Substitutions in a minibinder against an Azospirillum CheY-like protein

The starting design is a 71-residue helical minibinder that lays its first two helices against a CheY-like chemotaxis protein from Azospirillum.

Target sequence: METNRLNPVTPATVLVVEDEALVRMMTVDLIEDMGYRVIDAGSAEEALEHIRDEPRIDVLFTDIRMPGLDGFALAERVRALRPSIKVIYATGYADMERTPSPHAIGPLLRKPYEPDKLNETIQQAMADI

Starting design: SPEEREAGIEFHNRILIIYAKHEDDMEKLRRLLVIGPIYIAYLRAHGRDASVVQQAYDIAKRRLEELERQQ

The predicted pose of the binder on its target:
């Protein structure tokens, strides 16, 4: 069911995957303040549980480097389960310099990213839906 | 909901102060010092109260300085 311009609807849902608890809490607050519903995960495994259980997830926002399954591998699995999901990666400077983008299925944001840039990136991803 | 969001912010703020006072992991404190100013600037630019986050930042900075002197 498509939303009409006259009716407030459930905001887009962003799944945030970040293993550091305080960074995750701040990121969640920023994205909620931008007007999105947020689901958070401290690991790729927890993120996959949400992908299986939650009826709507529009954007995956994930670190690339995480213990266990990394963000590229996570994104591949997530896209297989939710083909329409948009992916945004958070990356450190070293990752940017050494990571070729053949595995990336979405834009990369260099840490520490500006909140305005994060919002613009989410808005662009949602516009492609 | 707005009520759930307000409660979440309140809970988050309480955890920030406790974490800043008691965290011994210097790398975690350094990450807070990098992200804190960005978050504070965002809150202020959007008309939100940043005083608790500023307090947590100041405490974390003092805590990191203490730990560095103990090295």

Binder helix 1 rests on the target's Leu22 and Met25. Helix 2 covers the target's Val23, Met26 and Leu30 and reaches across to Pro112, in a loop, and Pro115. Around this hydrophobic surface, the target's acidic Glu20, Asp29, Glu32 and Asp33 meet arginines and tyrosines from the binder.

All structures here are predicted, and every change in binding is a model's assessment of them, not a measurement. Each variant is made from the running best and compared with it.

1. What does Arg31→Asn do in binder helix 2? Result: The variant scores above the starting design and becomes the running best. Arginine formed a salt bridge with the target's Glu20. Asparagine hydrogen-bonds to that residue instead and also touches the target's Tyr93, so a compact polar group may fit here better than a long, charged one.

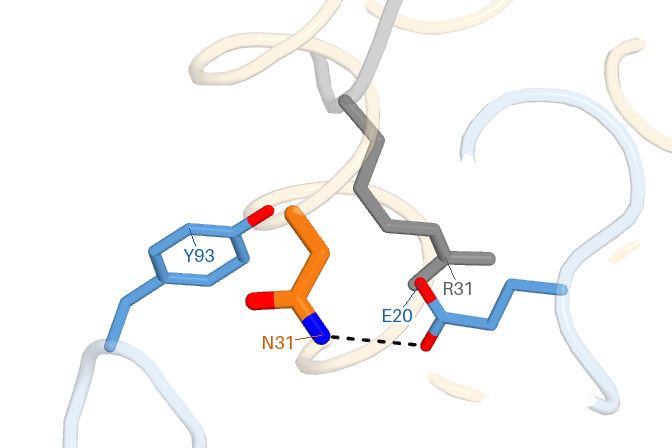
Arg31→Asn, with the old side chain in gray, the new one in orange and the target's Glu20 and Tyr93 in blue. Only one of the repeated predictions is pictured each time, with dashes for its possible hydrogen bonds; the text counts only contacts that most of the models share.

2. How does Tyr19→Val fare in helix 1? Result: It is far superior by the score and is carried forward. In the running best, tyrosine lay against the target's Ala21, whereas valine only grazes Leu22. The binder shifts, bringing its Phe11 onto the target's Met25 and Asp29 and its Arg14 onto Met25, while its Arg5 gives up salt bridges to Asp29 and Glu32. The benefit probably comes from this reseating more than from valine's own contact.

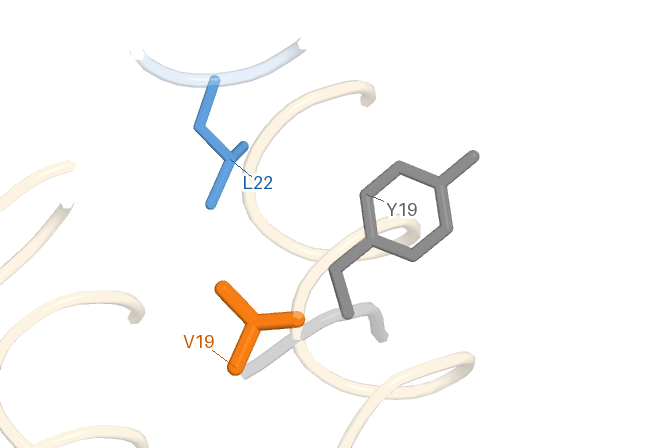
Tyr19→Val near target Leu22, with the old binder laid onto the new pose.

3. What follows from Ile35→His in helix 2? Result: This variant scores above the running best and replaces it. Histidine keeps isoleucine's contacts with the target's Val23 and Met26 and adds Lys111 and Pro112, while binder Asn31 settles against target Glu20. The ring seems to span the gap between the target's helix and its neighboring strand and loop.

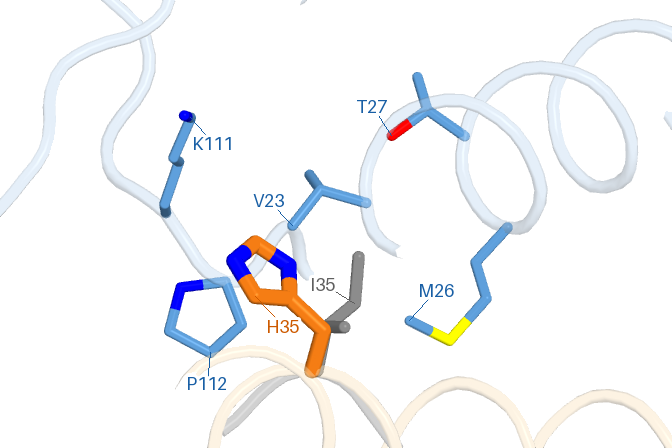
Ile35→His among target Val23, Met26, Thr27, Lys111 and Pro112.

4. What happens with Lys28→Val in helix 2? Result: The score is about level, and Lys28 stays. Valine still touches the target's Leu22 but cannot make lysine's salt bridge to Glu20, which suggests that this charge pair contributes little.

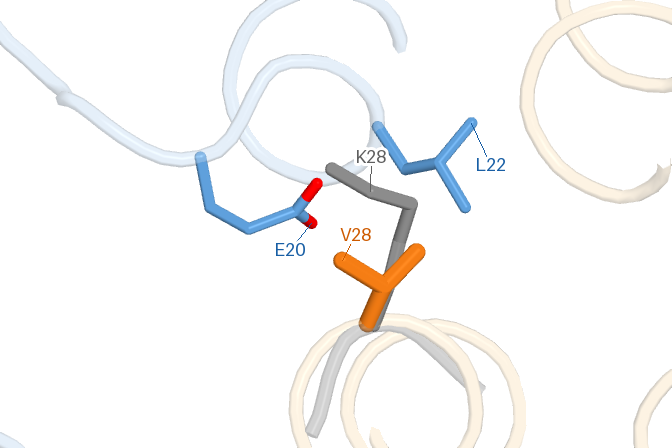
Lys28→Val beside target Glu20 and Leu22.

5. How does Ile15→Lys play out in helix 1? Result: It scores far below the running best. Isoleucine covered the target's Leu22 and Met25, but lysine reaches only Met25. Binder Phe11 and Ile18 also lose their packing, despite new contacts for Arg5 and Val19. A charged side chain is probably a poor match for this greasy patch.

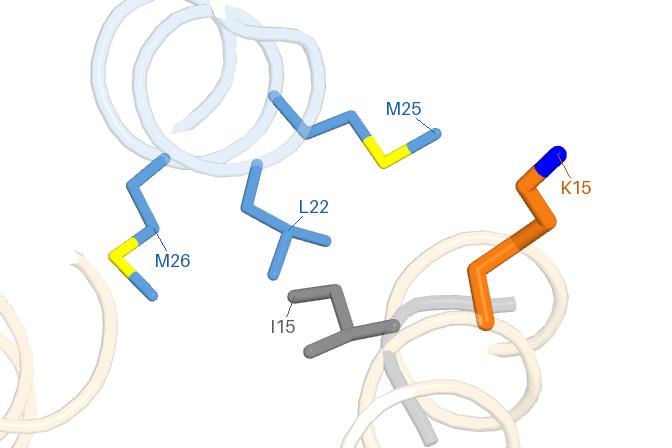
Ile15→Lys with target Leu22, Met25 and Met26.

6. What about His35→Tyr in helix 2? Result: The two designs score about the same, so histidine remains. Tyrosine meets the same target residues, Val23, Met26, Lys111 and Pro112. What counts here may be a flat ring with enough reach, more than histidine's particular chemistry.

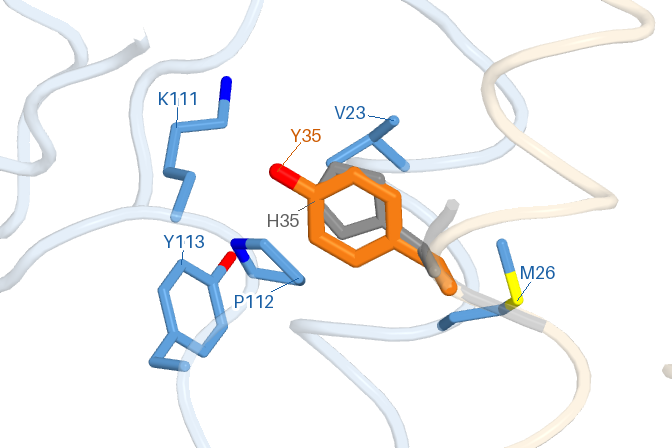
His35→Tyr among target Val23, Met26, Lys111, Pro112 and Tyr113.

7. Where does Tyr42→Ile, in helix 2, leave the design? Result: The variant is far inferior by the score. Tyrosine nestled against the target's Leu30, Asp33 and Pro115 and hydrogen-bonded to Asp33. With isoleucine, the binder adopts a different pose in which this residue merely brushes target Glu20. The ring and hydroxyl appear to help fix the binder's position.

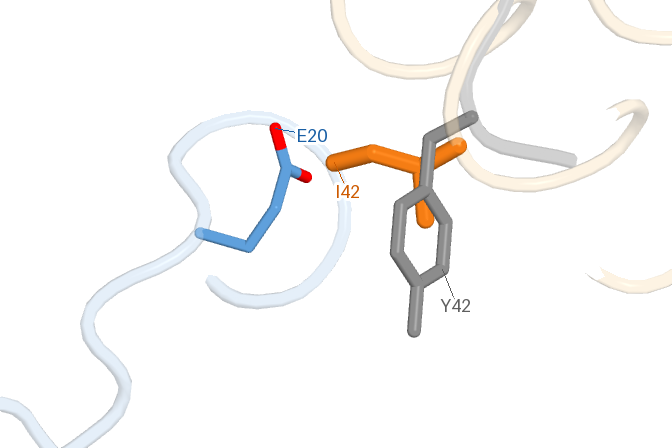
Tyr42→Ile near target Glu20, with the old binder laid onto the new pose.

8. What is the effect of Leu43→Phe, one position along? Result: It scores far below the running best. Leucine hardly reached the target's Asp29, while phenylalanine presses on Leu30 and Asp33. Elsewhere, binder Ile18 picks up target Met25 and binder Lys28 leaves target Leu22. These contacts do not readily explain so large a drop.

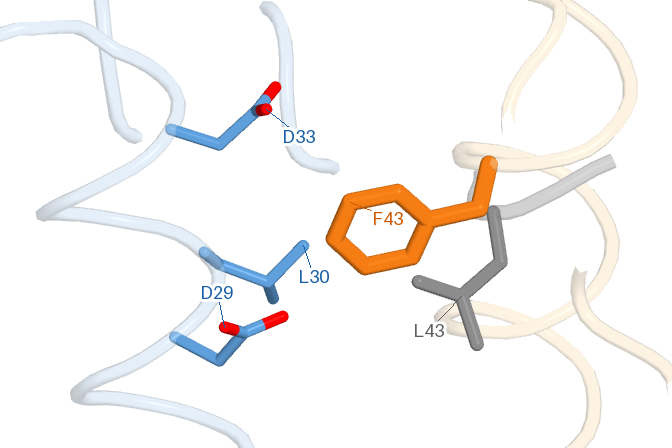
Leu43→Phe beside target Asp29, Leu30 and Asp33.

9. How does the design respond to Ile38→Arg in helix 2? Result: By the score, it is far inferior. Isoleucine sat on the target's Pro112, Tyr113 and Pro115, and arginine retains only Pro112. The pose shifts, with binder Phe11 and Ile15 losing contacts as Arg5, His12 and Leu16 gain them. This proline-lined surface likely prefers a compact hydrophobic partner.

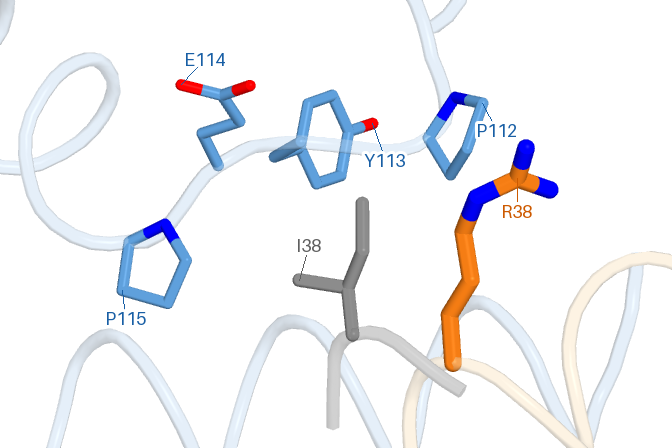
Ile38→Arg with target Pro112, Tyr113, Glu114 and Pro115.

10. What does Leu43→Asn do in helix 2? Result: The variant scores below the running best. Leucine's glancing contact with target Asp29 gives way to no lasting contact at all. Since so little changes at the interface, leucine may matter mainly to the binder's own structure, and asparagine is both more polar and a poorer helix former.

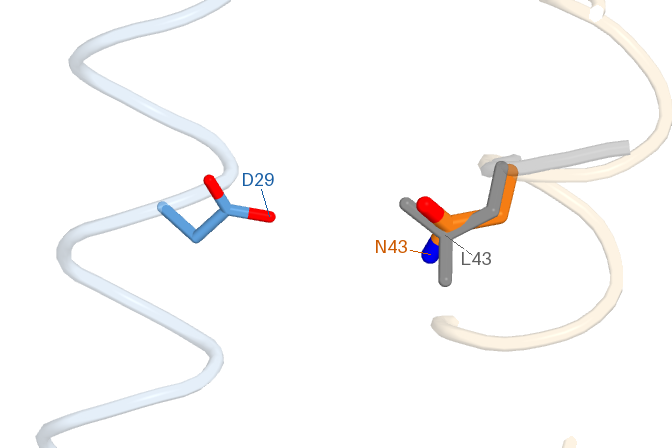
Leu43→Asn near target Asp29.

11. How does Val34→Met compare, also in helix 2? Result: It is inferior by the score. Both side chains lie on the target's Pro112, but helix 1 trades contacts. Binder Arg5 engages target Asp29 and Glu32, while binder Phe11 leaves Met25 and Asp29 and binder Ile15 leaves Leu22. The longer methionine may disturb that packing without adding anything locally.

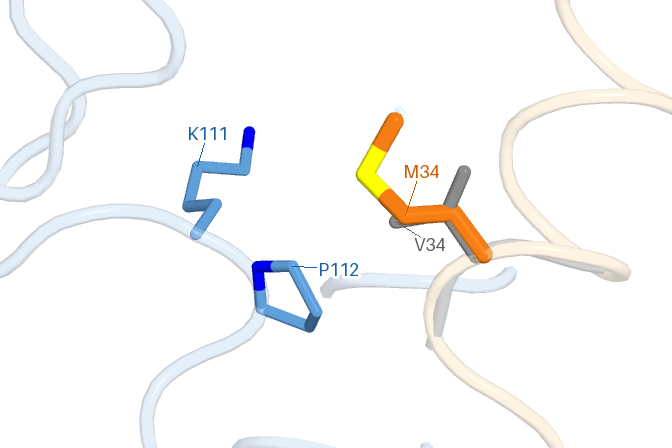
Val34→Met beside target Lys111 and Pro112.

12. What comes of Arg48→Trp in the loop after helix 2? Result: This variant scores below the running best. Arginine formed salt bridges with the target's Asp29 and Asp33. Tryptophan instead lies against the target's Tyr93 and Pro112, with the binder docked differently. The positive charge plausibly holds this loop at the acidic patch.

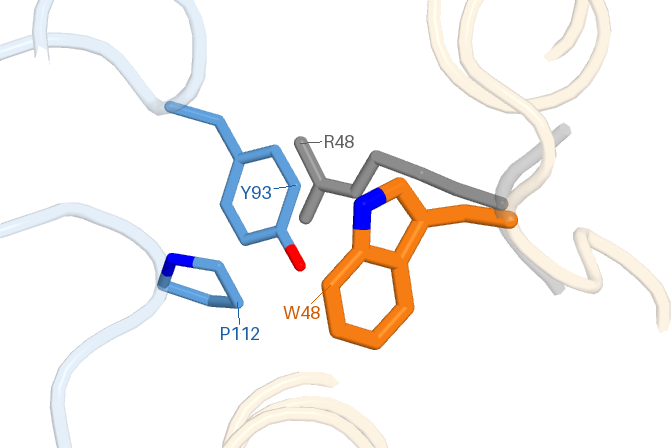
Arg48→Trp with target Tyr93 and Pro112, the old binder laid onto the new pose.

13. And Arg48→Tyr at the same loop position? Result: It is far inferior by the score. The salt bridges to target Asp29 and Asp33 disappear, and the binder takes another pose, with tyrosine against target Tyr93. Neither aromatic residue preserves the original placement, which supports a role for arginine's charge.

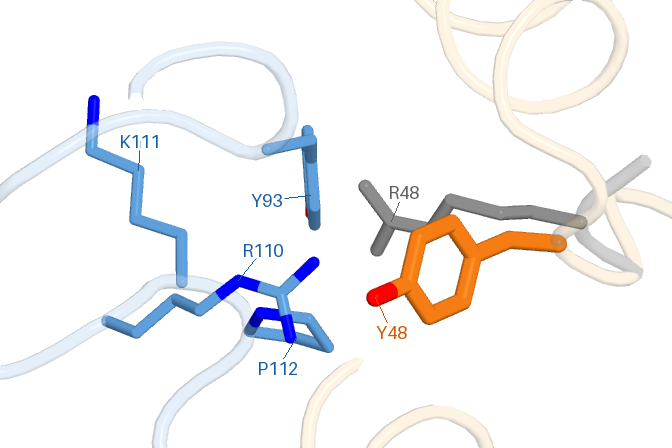
Arg48→Tyr with target Tyr93, Arg110, Lys111 and Pro112, the old binder laid onto the new pose.

14. What does Tyr39→Phe change in helix 2? Result: The design scores below the running best. The ring still rests on the target's Met26, Asp29 and Leu30, but the hydrogen bond to Asp29 goes with the hydroxyl. That bond seems valuable, since the score falls even though binder His12 now bonds to Asp29 and binder Ile18 reaches target Met25.

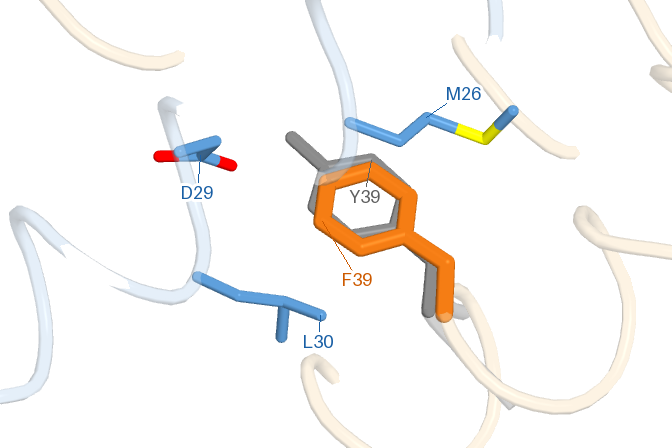
Tyr39→Phe against target Met26, Asp29 and Leu30.

15. How does Tyr39→Ile fare? Result: It scores far below the running best. The model cannot place this variant reliably, so nothing firm can be said about its contacts. Taken with the phenylalanine variant, the outcome suggests that the ring's packing on target Met26, Asp29 and Leu30 matters in addition to the hydroxyl.

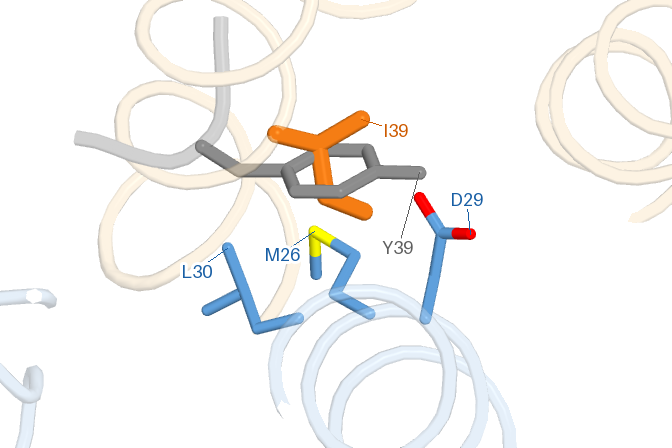
Tyr39→Ile with target Met26, Asp29 and Leu30, the variant laid onto the earlier design's pose.

16. What happens with Arg14→Phe in helix 1? Result: By the score, the variant is inferior. Either residue leans on the target's Met25, so the contacts offer no explanation. One possibility is that arginine's charge better suits a target with several acidic residues nearby.

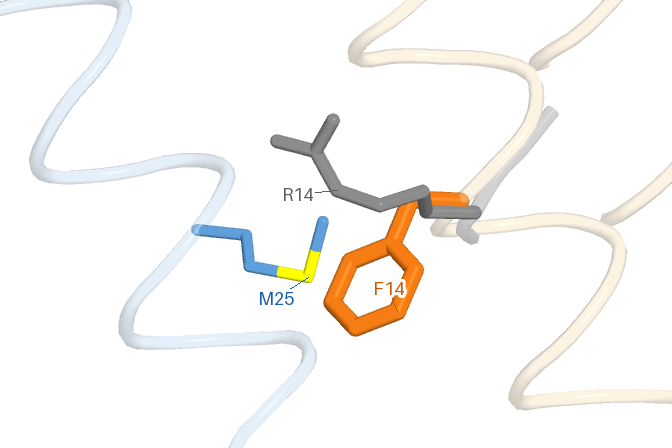
Arg14→Phe beside target Met25.

17. What is the effect of Leu43→Lys in helix 2? Result: It scores far below the running best. Where leucine only skimmed the target's Asp29, lysine forms salt bridges with Asp29 and Asp33. However, binder Tyr42 loses its hydrogen bond to Asp33, and binder Asn31 and His35 lose their packing on target Glu20 and Met26, respectively. With aromatic, polar and charged replacements all scoring lower, leucine may support the binder's shape while leaving its neighbors' contacts undisturbed.

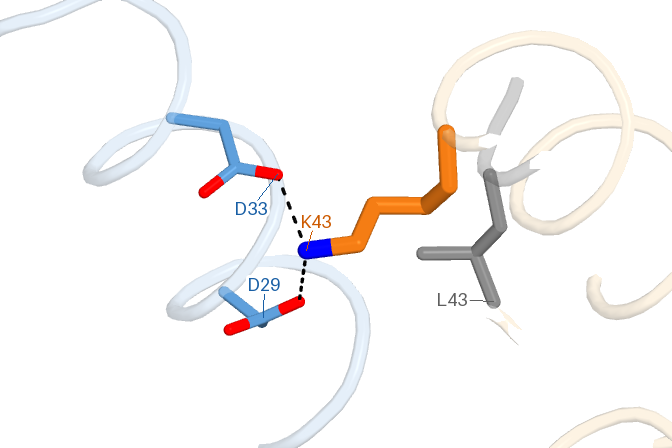
Leu43→Lys with target Asp29 and Asp33.

18. How does Phe11→Met compare in helix 1? Result: The score is essentially unchanged, and Phe11 is kept. Methionine covers the target's Met25 and Asp29 just as phenylalanine did, so a sizable nonpolar side chain seems sufficient, with or without a ring.

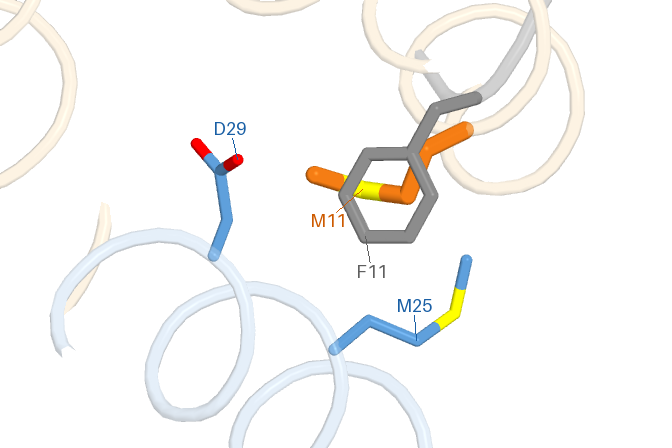
Phe11→Met against target Met25 and Asp29.

19. What follows from Tyr42→Gly in helix 2? Result: The variant is far inferior by the score. Removing the side chain erases its packing on target Leu30, Asp33 and Pro115 and its hydrogen bond to Asp33. Glycine makes no consistent contact, and the binder sits differently. As with isoleucine, this points to tyrosine as an anchor.

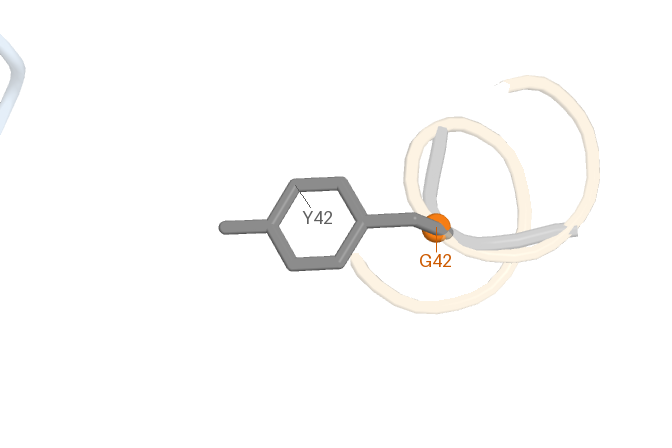
Tyr42→Gly, with the old binder laid onto the new pose and no target residue close enough to draw.

The best design overall is variant 3, which carries Arg31→Asn, Tyr19→Val and Ile35→His. It scores far above the starting design, and its interface is predicted with confidence.

Final sequence: SPEEREAGIEFHNRILIIVAKHEDDMEKLRNLLVHGPIYIAYLRAHGRDASVVQQAYDIAKRRLEELERQQ

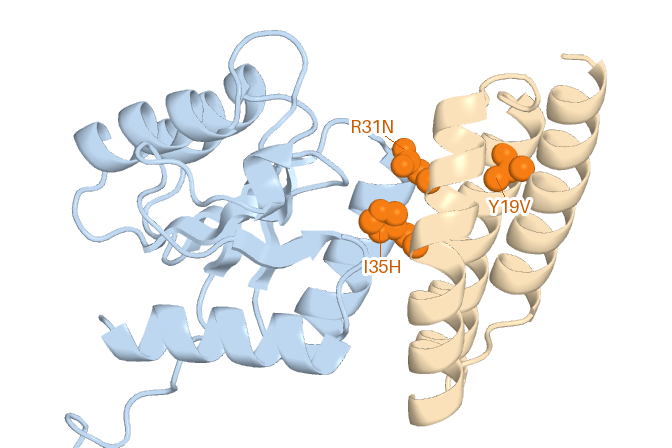
The whole final complex, with the target in pale blue, the binder in pale orange and the side chains that differ from the start as orange spheres.

So what does this target want from a binder? The predictions favor an interface carried by helix 2 and the loop after it. Binder Tyr39 and Tyr42 lay their rings across the target's Met26, Leu30 and Pro115 and offer hydroxyls to Asp29 and Asp33, while binder Arg48 pairs with the same acids. Position 38 does better with hydrophobic isoleucine than with arginine against the target's prolines. Position 35 favors a ring, histidine or tyrosine, and position 31 favors the short, polar asparagine over arginine.

On helix 1, the predictions favor a small valine at 19, isoleucine at 15 against the target's Leu22 and Met25, and arginine over phenylalanine at 14. There is some freedom at binder position 11, which accepts phenylalanine or methionine, and at 28 on helix 2, which accepts lysine or valine.

For predicted binding, the changes to avoid are positive charges at binder positions 15 and 38, loss of either tyrosine at 39 or 42, an aromatic residue in place of Arg48, and lengthening Val34 to methionine. Binder Leu43 is also best left alone: even the replacements that add target contacts score far below it.